An arginine flanked by glycines in a short loop is the landmark of this site on a sulfotransferase family protein from Bacteroidota. The starting binder had 65 residues, forming an acidic N-terminal loop and two helices. All structures and binding outcomes here were computed, not measured.

Target: MNVFILCTGRCGSMSISRACKELDNYTSGHETRITKLGDERINFPENHIEADNRLAWFLGRLDEKYGNNAFYVHLTRDTNKTAQSYNIRWQHVGSILKAYTQGILTTPYQIINPSERIKYSLDYCETIDANIKHFLKDKDKKCTIALESLEEDFLKFWDLIGAKEIRIRHY

Starting binder: DDEDGSTDDDIDDDPDLVELGAEAVSKLRARYERAMAAGDAKGAKRYLNVLKLASLFLPSVIAAQ

Folding the sequences together gives this model.
Amino acid sequence: MNVFILCTGRCGSMSISRACKELDNYTSGHETRITKLGDERINFPENHIEADNRLAWFLGRLDEKYGNNAFYVHLTRDTNKTAQSYNIRWQHVGSILKAYTQGILTTPYQIINPSERIKYSLDYCETIDANIKHFLKDKDKKCTIALESLEEDFLKFWDLIGAKEIRIRHY
Amino acid sequence: DDEDGSTDDDIDDDPDLVELGAEAVSKLRARYERAMAAGDAKGAKRYLNVLKLASLFLPSVIAAQ
Repeated sequence: MNVFILCTGRCGSMSISRACKELDNYTSGHETRITKLGDERINFPENHIEADNRLAWFLGRLDEKYGNNAFYVHLTRDTNKTAQSYNIRWQHVGSILKAYTQGILTTPYQIINPSERIKYSLDYCETIDANIKHFLKDKDKKCTIALESLEEDFLKFWDLIGAKEIRIRHY
Repeated sequence: DDEDGSTDDDIDDDPDLVELGAEAVSKLRARYERAMAAGDAKGAKRYLNVLKLASLFLPSVIAAQ
């Protein structure tokens, strides 16, 4: 069974992917196919866990290829905190927020006043979460992991995917 | 390892994510200690694996000491 971790970004998806590498019944990766085109962009190995916030741009392809034959995670964080986190990284090269603002909103990044940056970061986060929520409405195998309740939500996720560990490591 | 400089989900510059991770680590360590004291090996293993996730939210996690 494939597992897709969907989020806005700035929600800790890389950390979740690293924890999932301890499984013996899944492979796990973070942003493993982000430069691929067409079907190759979403053609993941069988029994693979992919954490990739950019998959929110590929929900139609995910639905067509996997549909209800995959497990979906909505990884969430308080929207204002997530937007503030994006705003701290406003200058980050290759940011999805920059691609959204310039490519989708047709707004040159450089003309946005610093005091207005948070509005664009909020708009991105709200838009992506709305798209993920809409995509998930007809999915049978899904859960939410909210960072604010990470202890409980990750434990439920682990059980729902039938996690099996290769070995135990100490902290 | 899976670290690279291209991801939007690098947590090192986000103190709020670090705080959430620290809270989760504290709660999970308590669950783990209770499971060990009760002889619940399955529960202890489960909590130990989730601790790895929460520890990765900490910028200077020394989990393997």

The binder's loop lay against that arginine, R10, while its helices reached target residues including L150, F154 and L155. Below, mutated residues are the binder's and their contact partners are the target's. Each trial was compared with the parent, the best design up to that point.

## Trial 1: L20E+K45N+F57I

L20 in helix 1 touched L147; in helix 2, K45 touched I168 and F57 lay against G12, S15, L147 and L150. Predicted affinity was essentially unchanged, and the parent stayed. The variant could not be placed reliably, so contacts cannot explain this tolerance.

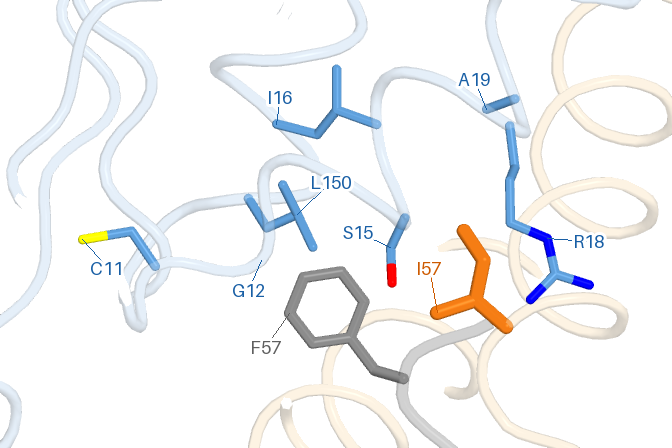
F57I overlaid on the parent's pose near G12, S15 and L150, with the old side chain gray, the new one orange and target residues blue. Throughout, dashed lines are the polar contacts of just the one model drawn; the discussion ignores those that don't recur across predictions.

## Trial 2: D13Y+R31Y+L51F

Loop residue D13 formed salt bridges with R10 and R89, R31 in helix 1 paired with E151, and L51 in helix 2 touched Y171. Predicted affinity fell. No dependable pose emerged, but neutral tyrosines cannot form those salt bridges, which may account for the loss.

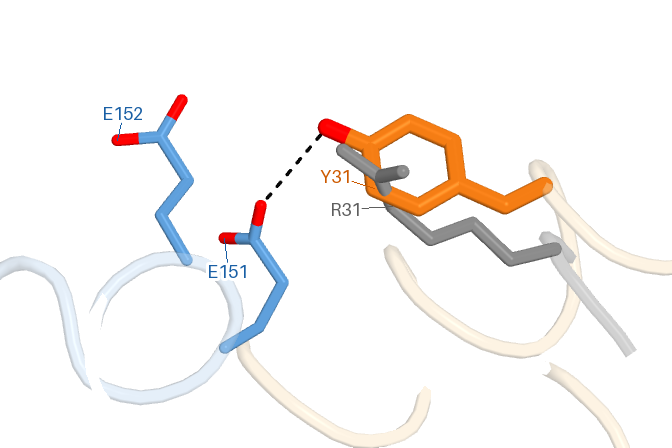
R31Y beside target E151 and E152.

## Trial 3: D13E+L48F+L53K

D13 paired with R10 and R89. In helix 2, L48 touched I168, and L53 sat among S15, I16, A19, L150 and F154. The set was predicted to diminish binding. Its pose was uncertain, though a charged lysine in largely nonpolar surroundings is a plausible cause.

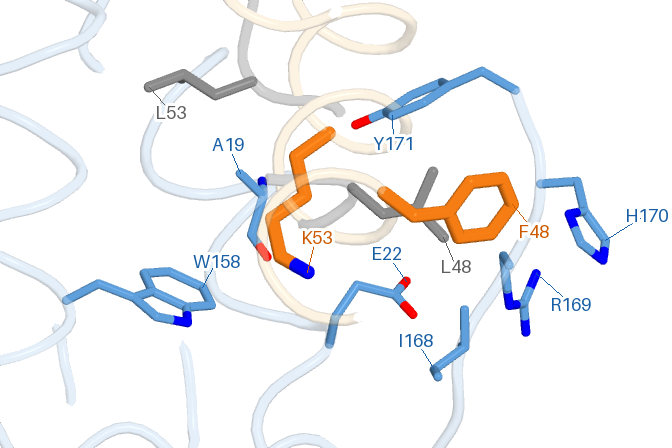
L53K and L48F overlaid on the parent's pose near A19, W158 and I168.

## Trial 4: S6T+L17D+L56V

S6 in the loop grazed E31, R54 and H92, L17 in helix 1 rested on R77, and L56 in helix 2 met S15 and R18. Predicted affinity dropped, with no clear pose. Shortening both leucines may have cost packing, and aspartate and valine both favor helices less than leucine does.

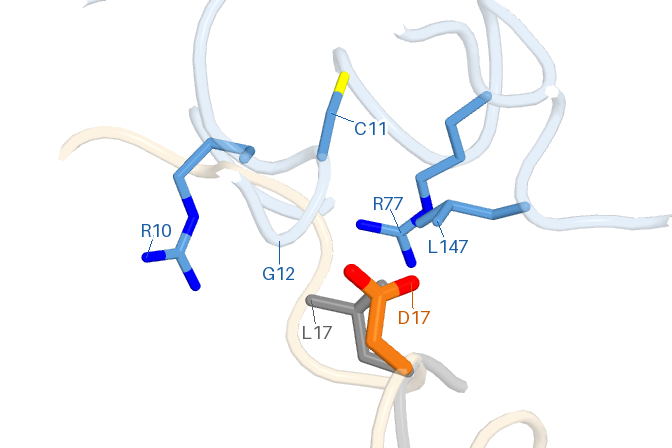
L17D overlaid on the parent's pose near R10, R77 and L147.

## Trial 5: D16F+R46Y+L53W

D16 in helix 1 paired with R77 and K81, R46 in helix 2 paired with D159 and contacted L155, and L53 lay against A19 and F154, among others. These mutations were predicted to diminish binding. The pose was unresolved; lost charge pairs or tryptophan's bulk could be responsible.

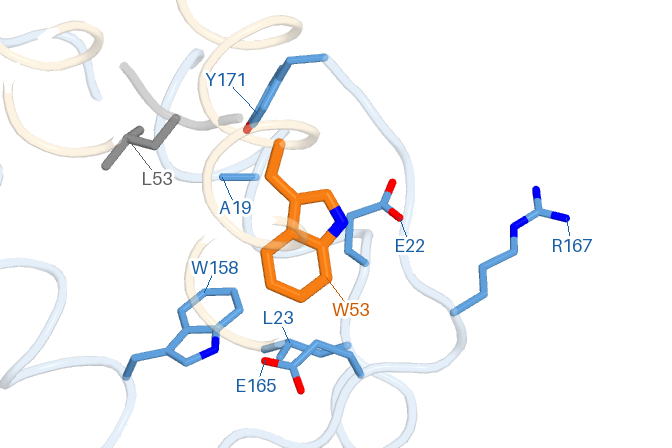
L53W overlaid on the parent's pose near A19, L23 and W158.

## Trial 6: D14K+L17F+L51K

Loop residue D14 paired with R77 and hydrogen-bonded to S85, L17 also touched R77, and L51 touched Y171. The variant's predicted affinity fell below the parent's. It had no reliable pose, but putting lysine beside R77 would be expected to turn attraction into repulsion.

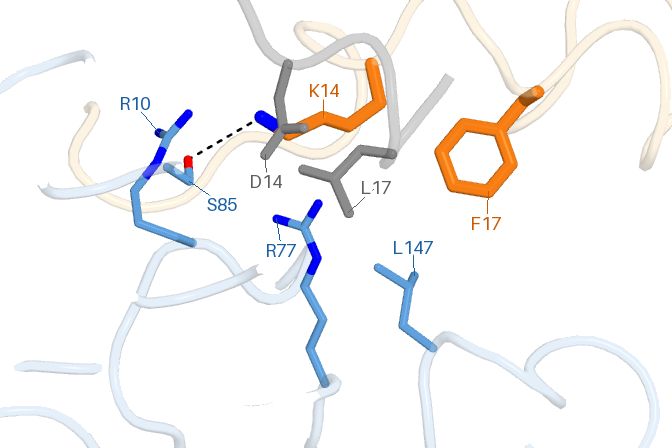
D14K and L17F near R10, R77, S85 and L147.

## Trial 7: D2K+E3Q+D4N

At the loop's tip, D2 formed a salt bridge with K21, while E3 and D4 had no lasting partners. Predicted affinity held roughly level, and the parent was kept. None of the new residues engaged the target consistently, suggesting that these acids contributed little.

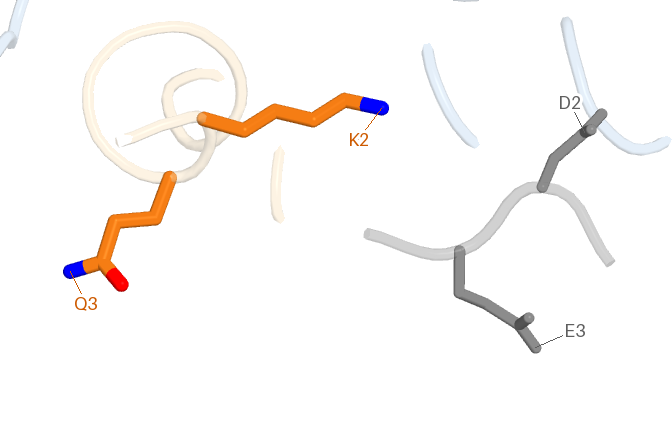
D2K and E3Q, with the old binder overlaid on the new pose and no target residue close enough to draw.

## Trial 8: D16E+L53F+S60N

D16 paired with R77 and K81, L53 contacted S15, I16, A19, L150 and F154, and S60 in helix 2 had no regular partner. Predicted affinity rose sharply, and this became the parent.

The binder shifted, and F53 settled among A19, C20, L23, F154, F157, W158 and I166. E16 kept both salt bridges, though near the like-charged E148, and N60 remained unengaged. In the binder's loop, I11 gained packing and D13 lost its salt bridges. A flat ring filling an aromatic pocket is the likeliest explanation, although L53F was never tested alone.

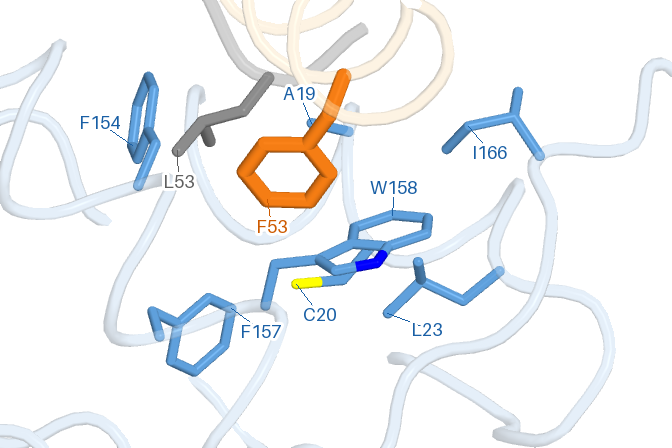
L53F among A19, F154, F157 and W158, with the old binder overlaid on the new pose.

## Trial 9: T7S+R31I+L56V

T7 in the loop now only brushed H30, E31, I34 and R54. R31 paired with E151 and touched L155, while L56 lay against A19, E22 and I166. Predicted affinity fell steeply, and no trustworthy pose remained. Losing the salt bridge and trimming the leucine are both possible causes.

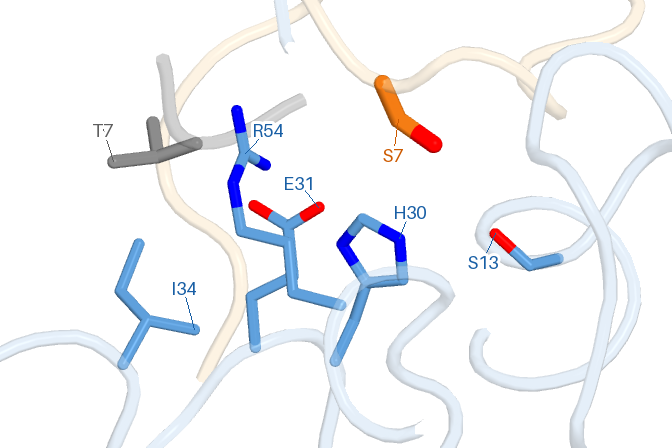
T7S overlaid on the parent's pose near H30, E31 and R54.

## Trial 10: T7I+L20Q+R46P

T7 made glancing contacts, L20 rested on L147 and E148, and R46 touched L155 and paired with D159. The combination was predicted to diminish binding greatly. In a shifted pose, I7 hydrogen-bonded through its backbone to R89 and H92, and Q20 bonded to R77 and E148, but P46 hardly reached L155. The lost salt bridge and proline's disruption of the helix probably outweighed the new bonds.

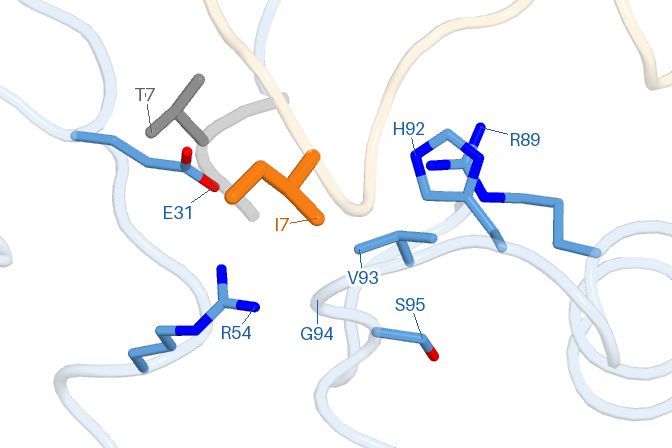
T7I near R89, H92 and G94.

## Trial 11: A24G+R46Q+F57Q

A24 in helix 1 touched L150 and E151, R46 paired with D159, and F57 covered S15, I16, L147, L150 and F154. A large fall in predicted affinity followed, without a clear pose. Glycine may have loosened the helix, and the glutamines removed a charge and a ring. Since the trial 1 variant tolerated F57I, nonpolar character may matter more there than aromaticity.

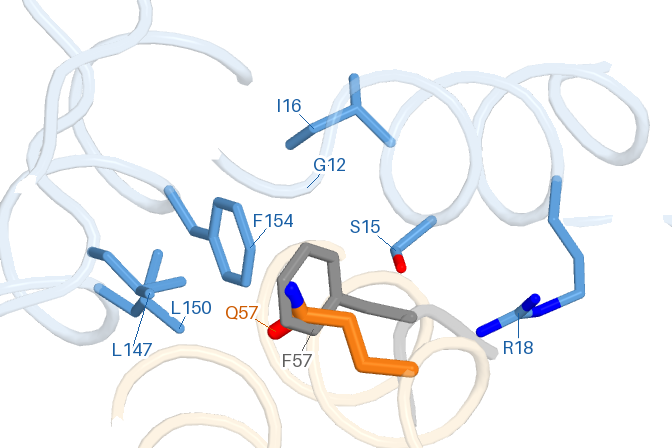
F57Q overlaid on the parent's pose near I16, L150 and F154.

## Trial 12: I11M+L28Y+V50L

I11 in the loop lay along R10, C11 and G12. L28 in helix 1 touched E151 and L155, and V50 in helix 2 touched F154, L155 and W158. Predicted affinity dropped far below the parent's. The pose was uncertain, but larger side chains at 28 and 50 may have crowded L155.

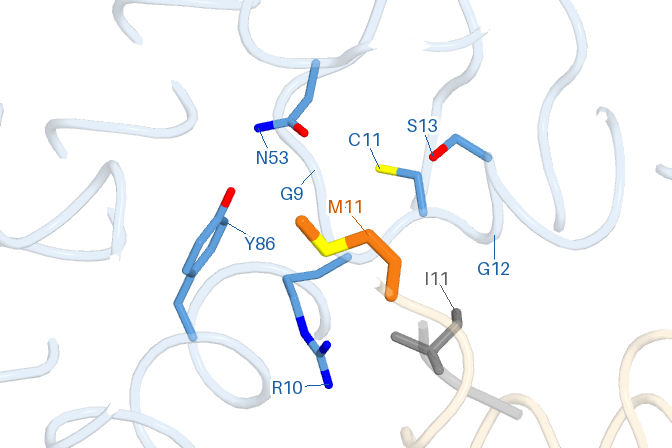
I11M near R10, C11 and G12.

## Trial 13: I11L+E16G+N49R

I11 contacted R10, C11 and G12, and E16 paired with R77 and K81. N49 in helix 2 touched W158 and hydrogen-bonded to the I166 backbone. This set was predicted to diminish binding severely. The binder moved: L11 lost its hold, G16 scarcely reached R77, and R49 paired with E165. That new pair, and those regained by binder D13, apparently could not offset the losses.

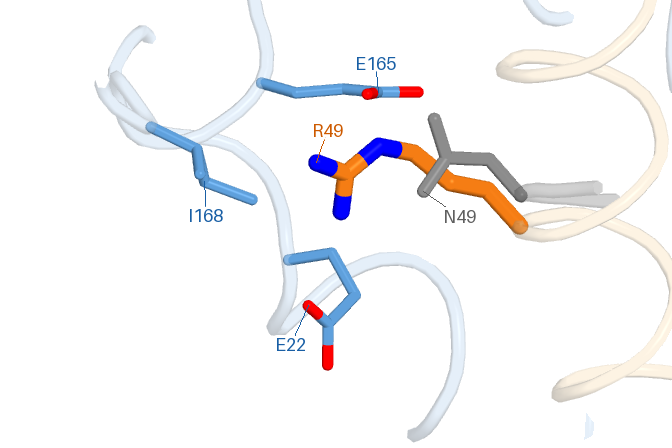
N49R near E22, E165 and I168, with the old binder overlaid on the new pose.

## Trial 14: I11R+N49I+F53W

I11 lay along R10, C11 and G12, N49 met W158 and I166, and F53 occupied the aromatic pocket. Predicted affinity fell heavily. In a shifted pose, R11 only grazed the like-charged R10, while I49 packed against F154, W158, E165 and I168. W53 faced I16, I145 and L150, losing F157 and W158, which suggests tryptophan was too large for phenylalanine's seat.

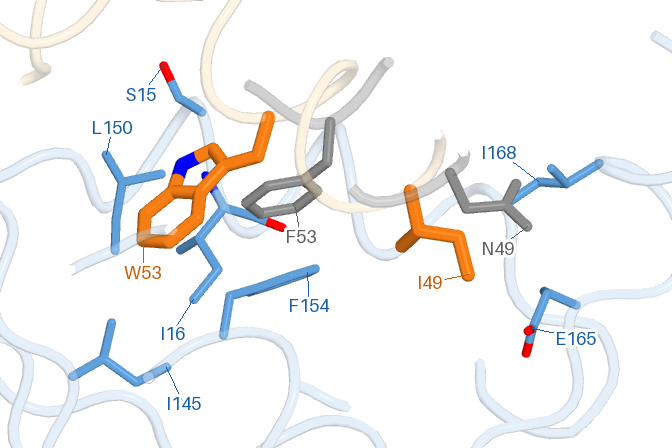
F53W and N49I near I16, L150, F154 and I168, with the old binder overlaid on the new pose.

## Trial 15: D9P+D10N+F53D

In the loop, D9 hydrogen-bonded to S13 and the R10 backbone, while D10 bonded to R10 and touched M14. F53 filled its pocket. The predicted loss of affinity was large, and the binder could not be placed reliably. Removing acids from a basic site and putting one into a nonpolar pocket could each explain it.

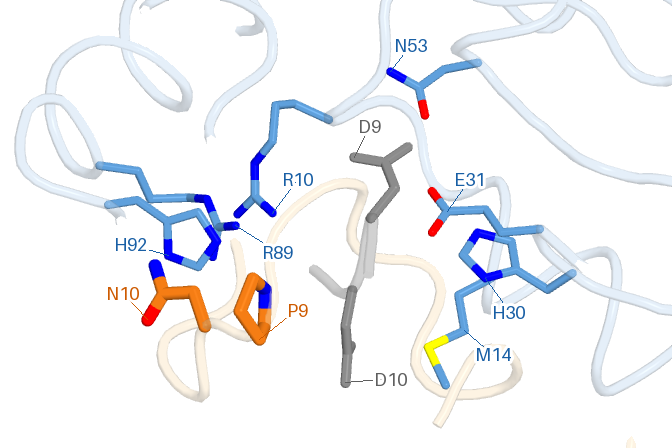
D9P and D10N overlaid on the parent's pose near R10, M14 and R89.

## Trial 16: E3D+T7S+P59R

E3 had no lasting partner, T7 brushed H30, E31, I34 and R54, and P59 in helix 2 grazed R18. Together, the mutations were predicted to boost binding, and the variant became the parent.

D3 and R59 made no consistent contacts, and S7 made only light ones. The pose shifted, however, bringing binder D9 onto H92 and S95 and binder D10 onto G9. The mutated residues' contacts do not explain the gain; replacing proline may have steadied the helix. The result also makes T7S a less likely culprit in trial 9.

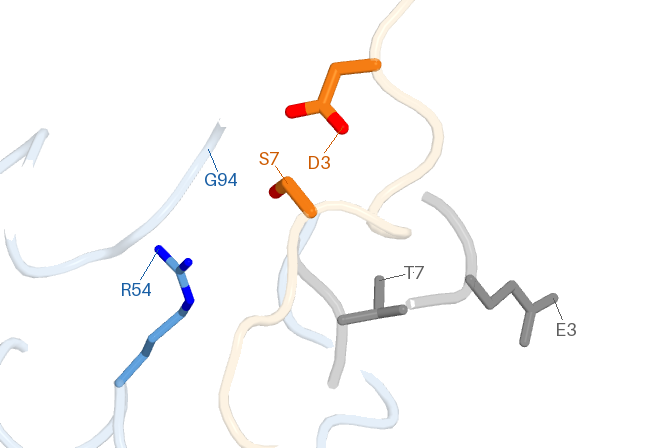
T7S and E3D, with target R54 and G94 drawn and the old binder overlaid on the new pose.

## Trial 17: D4Q+K45Y+V61L

Loop residue D4 skimmed T35, while K45 and V61 in helix 2 grazed E165 and S15, respectively. Predicted affinity hardly moved, so the parent stayed. Q4 had no regular partner, Y45 hydrogen-bonded to E165, and L61 packed against S15. These peripheral contacts seemingly added little.

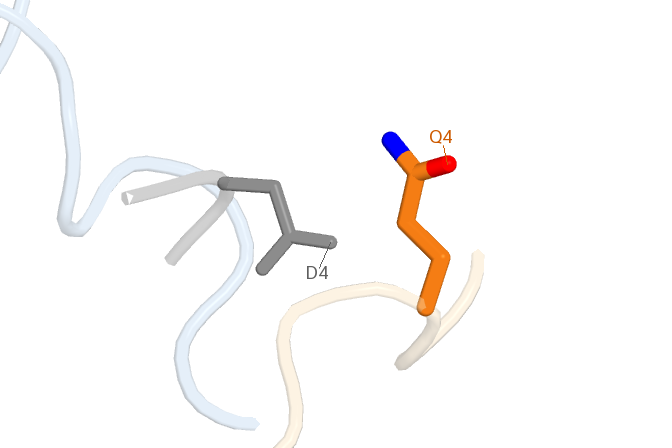
D4Q, with the old binder overlaid on the new pose and no target residue close enough to draw.

## What the target wants

The best design came from trial 16 and carried E3D+T7S+D16E+L53F+P59R+S60N. Its predicted affinity was far above the starting binder's, with a confidently modelled interface.

Final binder: DDDDGSSDDDIDDDPELVELGAEAVSKLRARYERAMAAGDAKGAKRYLNVLKFASLFLRNVIAAQ

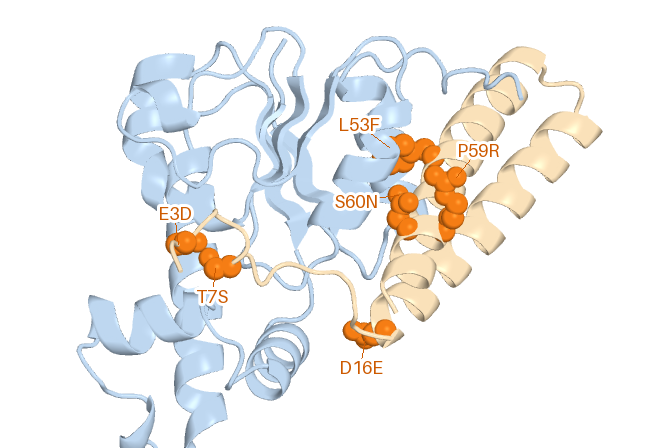
The final complex, with the target pale blue, the binder pale orange and side chains that differ from the start as orange spheres.

Because mutations came in groups, preferences at single positions are inferences. The predictions favored phenylalanine at binder position 53, against target F154, F157 and W158, supported by nonpolar side chains at 28, 50, 56 and 57.

They also favored an acidic stretch on the binder. D9, D10 and D12 supplied hydrogen bonds, with isoleucine at 11 packing among them. D13 paired with target R10 and R89, D14 with R77, and E16 with R77 and K81. The target's acidic E151 and D159 were matched by binder arginines at 31 and 46.

The predictions argued against charge or tryptophan at binder position 53, extra bulk at 28 and 50, proline or glycine within the contacting helices, and giving up the salt bridges at 14, 16, 31 and 46. The binder's N-terminal tip and positions 45 and 61 looked the most forgiving.